Side-chain replacements in an antibody Fv against an Arachis cystatin domain

A valine on a β-strand, with a lysine close by on either side, lies at the centre of this site on the cystatin domain-containing protein from Arachis. Aromatic residues from both chains of the starting Fv gather around it. All structures and outcomes described here are computed predictions, and none has been checked by experiment.

Target: MRREYYVFCLLFALFITATMASHKEASGGLIADGLNPIKNLNDPHVVDIAQFAVTEHNKQSAAHLKLVKINNGYTQVVSGGINYSLLLSTFGGLSSRYEAIVFENNSQNSRKLISFRPLHD

Starting Fv: VH: QVQLQQSGPRLVRPSQTLSLTCAISGDSISDSEFLVSWIRQSPSRGLEWLGRTLFGNDGFDDYAVSVKSRITVNPDTSRNQFTLQLNSVTPEDTALYYCAREDAGDEKYLYVLQYWGQGTLVTVSS VL: QSALTQPASVSGSPGQSITISCTGTSSDIGYFDEVSWYQQHPDKAPKVLLYEVSKRPSGVSSRFSGSKSGNTASLTISGLQAEDQADYHCSSFVVNYGQVFGGGTKLTVL

Numbering is sequential along each chain and follows no antibody scheme. Binder residues are labelled heavy or light; all others, including the central Val68, belong to the target.

Design 1. Heavy Y111D replaces a CDR-H3 tyrosine that rests against Lys66 and Val68. The design comes out behind the starting Fv in the prediction and has no reliable placement on the target. Aspartate could in principle pair with the lysine, but that probably does not repay the loss of the ring's packing.

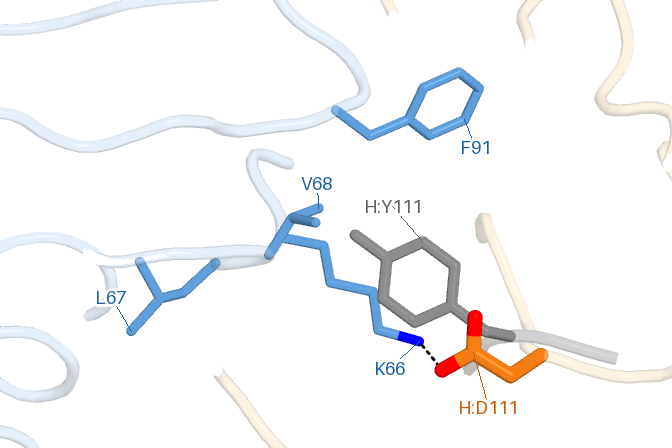
Heavy Y111D, with the old side chain in gray, the new one in orange and target Lys66, Leu67, Val68 and Phe91 in blue. Only one of the repeated predictions is pictured each time, with dashes for its possible hydrogen bonds; the text goes by what most predictions agree on, which may be fewer bonds.

Design 2. Heavy Y111E puts a longer acid in place of the same tyrosine beside Lys66 and Val68. It is inferior by the score, and its binding mode is again uncertain. Extra reach offers no rescue, which suggests that the position needs a broad, largely nonpolar surface more than a charge.

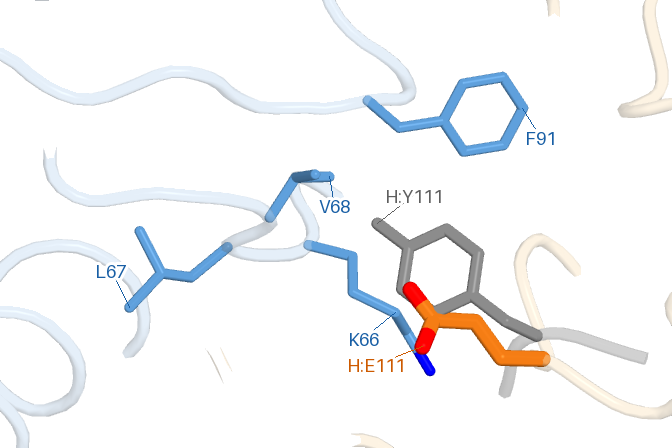
Heavy Y111E beside target Lys66, Leu67, Val68 and Phe91.

Design 3. Light N96D alters a CDR-L3 asparagine that hydrogen-bonds to Asn42 and the backbone of Leu41 and Ile70, while its own main chain pairs with that of Val68. The variant falls behind, with no dependable pose. Aspartate keeps the shape but lacks the amide donor, so it probably cannot satisfy the target's backbone carbonyls.

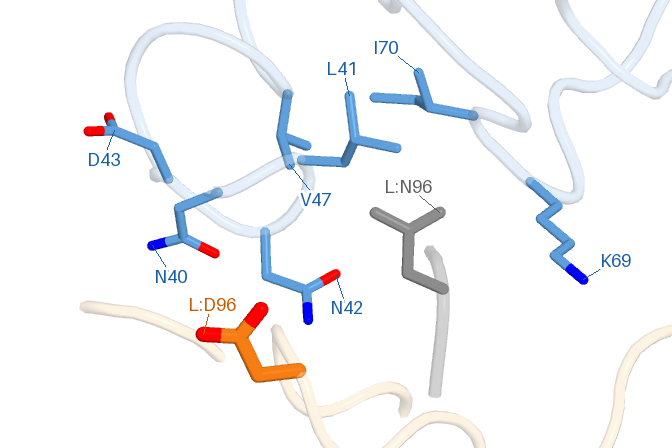
Light N96D laid onto the earlier pose, near target Leu41, Asn42 and Ile70.

Design 4. Light V95D changes a CDR-L3 valine nestled against Val47, Leu67 and Ile70. By the score it is inferior, and the starting Fv remains the current lead. No convincing complex emerges, plausibly because burying a carboxylate among aliphatic side chains is costly.

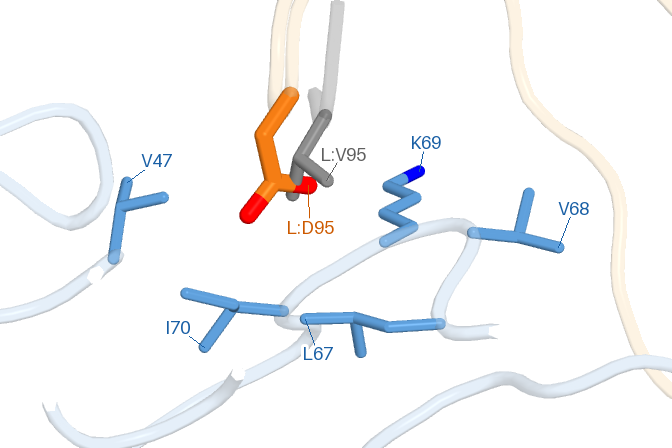
Light V95D laid onto the earlier pose, near target Val47, Leu67 and Ile70.

Design 5. Light F32L replaces a CDR-L1 phenylalanine that only grazes Val47 on the target helix. This design comes out ahead and becomes the current lead. The leucine brushes Gln51 and the pose shifts, bringing heavy Phe60 against Phe91 and heavy Tyr109 against His64. Heavy Asp58 moves away from the like-charged Asp121, although hydrogen bonds from heavy Gly59 to Arg97 and light Tyr31 to Asp48 are lost. The smaller side chain may let the whole Fv settle more comfortably.

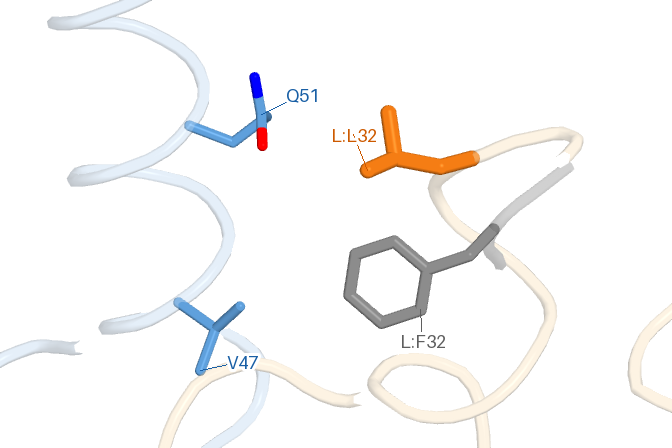
Light F32L with target Val47 and Gln51.

Design 6. Light Y31R exchanges a CDR-L1 tyrosine that now lies against Asp48 and hydrogen-bonds to the Pro44 backbone. The prediction puts it behind the current lead and cannot place it with confidence. A salt bridge to Asp48 is conceivable, but flexible arginine seems a poor substitute for the rigid ring.

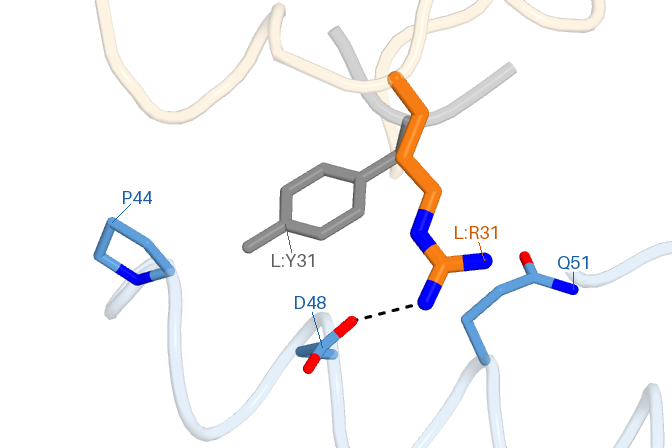
Light Y31R with target Pro44, Asp48 and Gln51.

Design 7. Light F93V shortens a CDR-L3 residue in contact with Lys66 and Val68. The result is far inferior by the score, and no trustworthy pose is found. Valine is probably too short to cover the central strand as phenylalanine does, so hydrophobicity alone appears insufficient.

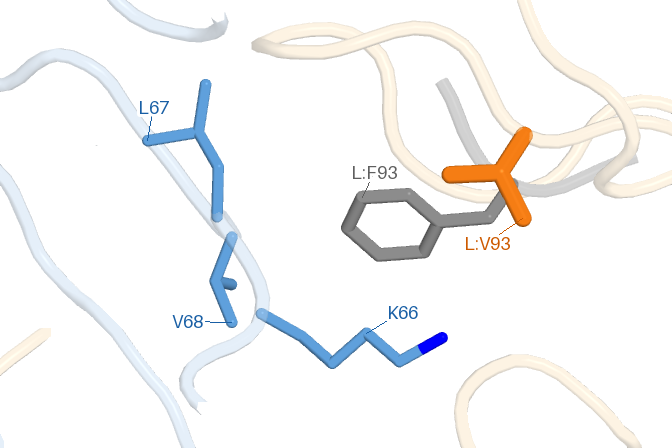
Light F93V beside target Lys66, Leu67 and Val68.

Design 8. Heavy L110S replaces a CDR-H3 leucine that has no persistent contact with the target. It is superior by the score and is carried forward with light F32L. Serine only skims Lys66, but the pose shifts. The main chains of heavy Asp58 and heavy Gly59 hydrogen-bond to Ser96 and Arg97, respectively, and light Tyr31 regains its bond to Asp48, while heavy Phe60 leaves Phe91. The benefit is likely indirect, arising from this reseating.

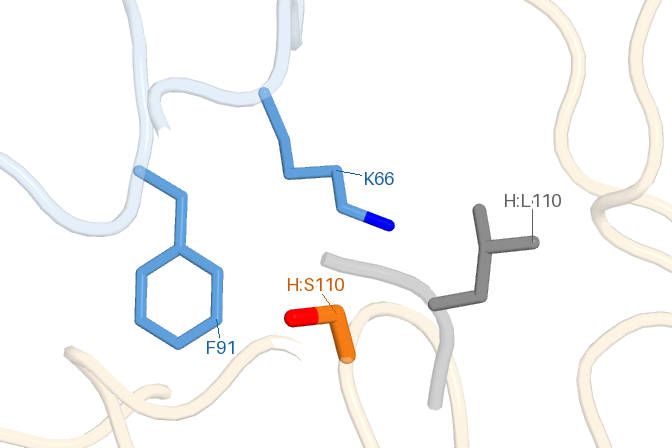
Heavy L110S with target Lys66 and Phe91.

Design 9. Heavy D31G removes a CDR-H1 side chain that does not steadily touch the target. The design comes out level with the current lead and is not kept. Glycine makes no lasting contact either, and a new contact between heavy Leu54 and Phe91 brings no evident advantage.

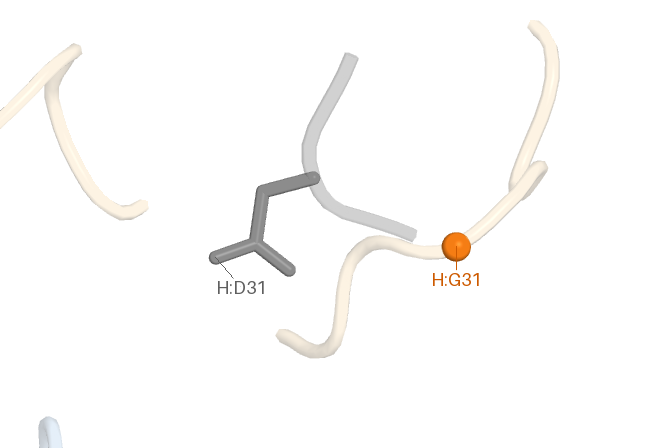
Heavy D31G, with the old binder laid onto the new pose and no target residue close enough to draw.

Design 10. Heavy E107L swaps a CDR-H3 glutamate that lacks a stable target partner for a hydrophobic residue. The score is essentially unchanged, and the current lead stands. Leucine also finds no partner, which probably explains the tie. Elsewhere, heavy Leu54 meets Ser96 as heavy Asp58 loses its main-chain bond to that residue.

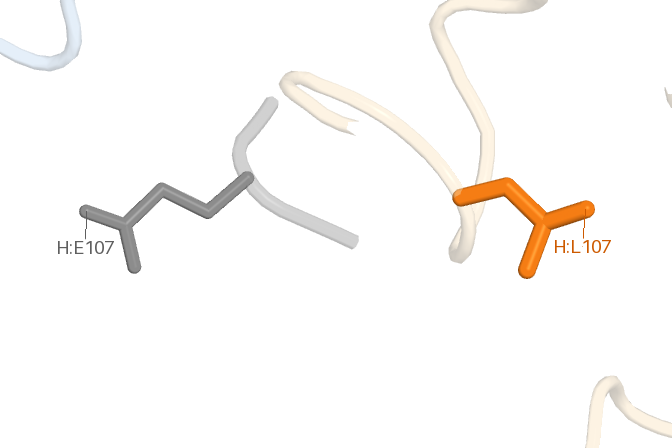
Heavy E107L, with the old binder laid onto the new pose and no target residue in range.

Design 11. Light N96S shortens the asparagine that bonds to Leu41, Asn42, Val68 and Ile70 and now also leans on Lys69. It comes out far behind in the prediction, without a credible pose. Serine is polar, but probably can neither span the gap nor make several hydrogen bonds as the amide does.

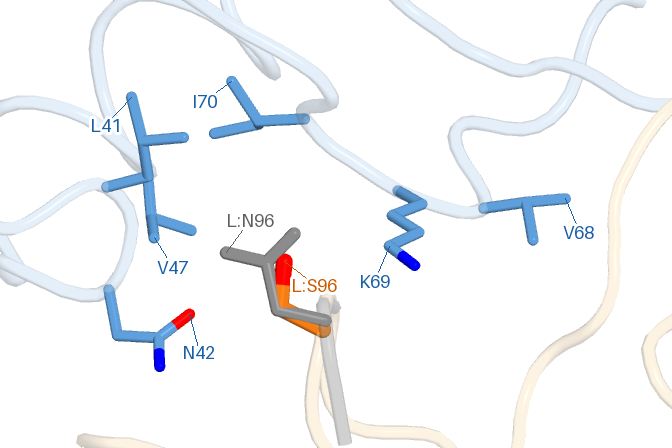
Light N96S among target Leu41, Asn42, Val68, Lys69 and Ile70.

Design 12. Heavy E107H places histidine at the CDR-H3 position where glutamate has no regular contact. Neither ahead nor behind, the design is set aside. Histidine likewise stays clear of the target. With acid, aliphatic chain and imidazole faring alike, this position appears to contribute little.

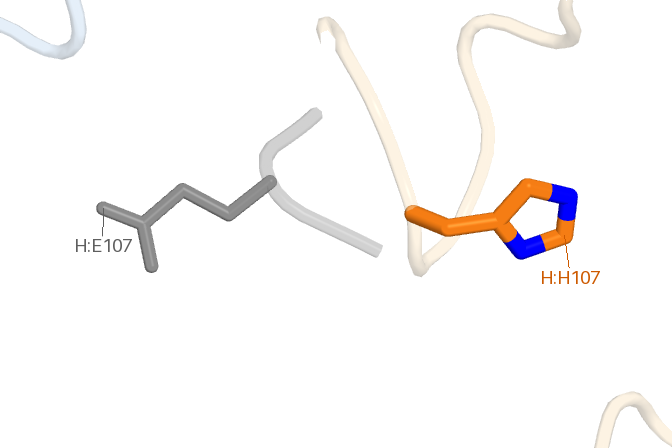
Heavy E107H, with the old binder laid onto the new pose and no target residue nearby.

Design 13. Heavy F60W enlarges a CDR-H2 ring that sits against Val68, Ser89 and Ser96. The design comes out far ahead and becomes the current lead. Tryptophan keeps those contacts, extends to Thr90 and hydrogen-bonds to the backbone of Thr90 and Ser96. Heavy Asp58 engages Ser96 more closely, while heavy Gly59 loses its bond to Arg97. The indole likely suits this junction of strand and loop because it combines a wider surface with an NH donor.

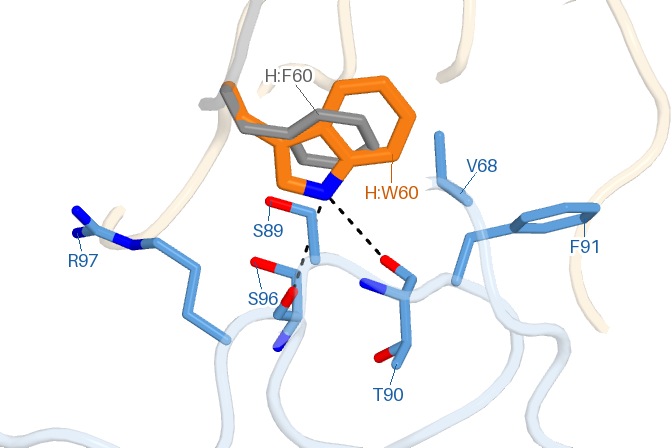
Heavy F60W with target Val68, Ser89, Thr90 and Ser96.

Design 14. Light I29V trims a CDR-L1 isoleucine that makes no sustained target contact. It is inferior by the score and is dropped. Valine does not engage the target either, but the bond from light Tyr31 to Asp48 disappears. The isoleucine may support the loop from within and so position the tyrosine.

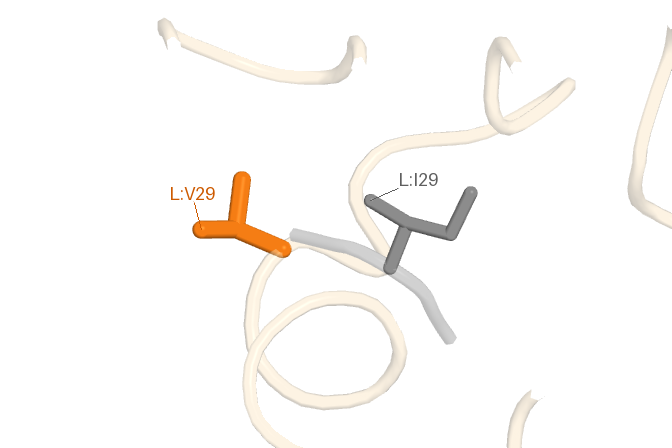
Light I29V, with the old binder laid onto the new pose and no target residue close enough to show.

Design 15. Light L32W introduces a large ring where leucine now rests on Gln51. The prediction places it behind the current lead. Tryptophan contacts both Val47 and Gln51, but light Tyr31 and light Val95 lose their hold on Val47. Since phenylalanine also trails leucine here, aromatic bulk probably crowds the neighbouring residues.

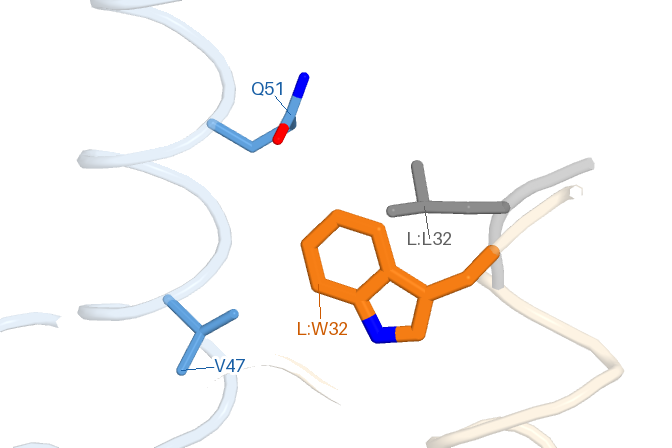
Light L32W with target Val47 and Gln51.

Design 16. Light N96I substitutes a branched hydrocarbon for the asparagine bonded to Leu41, Asn42, Val68 and Ile70. By the score it is far inferior, and its placement is unresolved. Isoleucine cannot form side-chain hydrogen bonds; together with the aspartate and serine results, this points to a specific need for the amide.

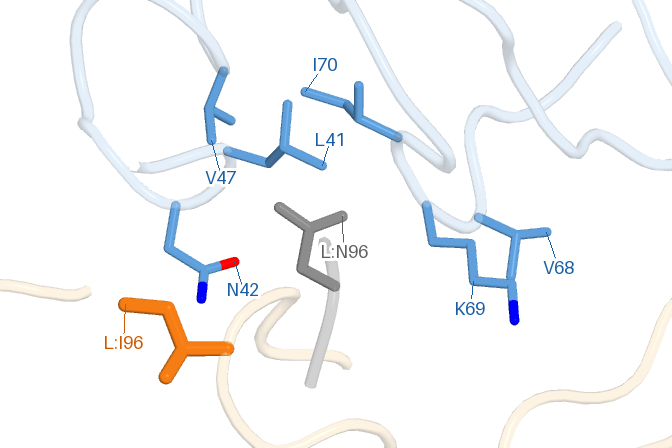
Light N96I laid onto the earlier pose, near target Leu41, Asn42, Val68 and Ile70.

The best overall is design 13, which carries light F32L + heavy L110S + heavy F60W. It comes out far ahead of the starting Fv, and its interface is predicted with confidence.

Final Fv: VH: QVQLQQSGPRLVRPSQTLSLTCAISGDSISDSEFLVSWIRQSPSRGLEWLGRTLFGNDGWDDYAVSVKSRITVNPDTSRNQFTLQLNSVTPEDTALYYCAREDAGDEKYSYVLQYWGQGTLVTVSS VL: QSALTQPASVSGSPGQSITISCTGTSSDIGYLDEVSWYQQHPDKAPKVLLYEVSKRPSGVSSRFSGSKSGNTASLTISGLQAEDQADYHCSSFVVNYGQVFGGGTKLTVL

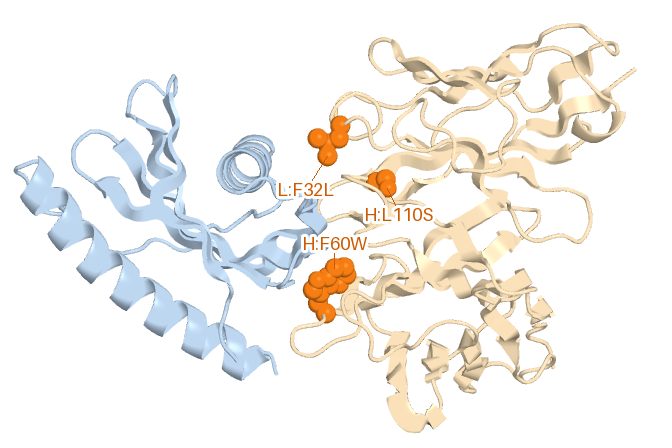
The final complex, with the target in pale blue, the binder in pale orange and the side chains that differ from the start as orange spheres.

Against this target, the predictions favor aromatic cover over the central strand and its surroundings: light Phe93 on Leu67 and Val68, heavy Tyr111 on Lys66 and Phe91, and heavy Trp60 reaching from Val68 to the backbone of Thr90 and Ser96. They also favor asparagine at light 96, bridging the Leu41–Asn42 loop and the strand, and a nonpolar residue at light 95. Along the helix, the preferred arrangement is light Tyr31 at Asp48, apparently supported by light Ile29, with a medium-sized aliphatic residue at light 32. Small, polar serine is preferred to leucine at heavy 110.

The predictions disfavor trading packing residues for charges, even beside an opposite charge; in the final model, Lys66 already forms salt bridges with light Glu34 and light Glu52. They also argue against shrinking light Phe93, placing an aromatic ring at light 32 or replacing the amide at light 96. Heavy 31 and heavy 107 tolerate the replacements tried but offer no predicted gain.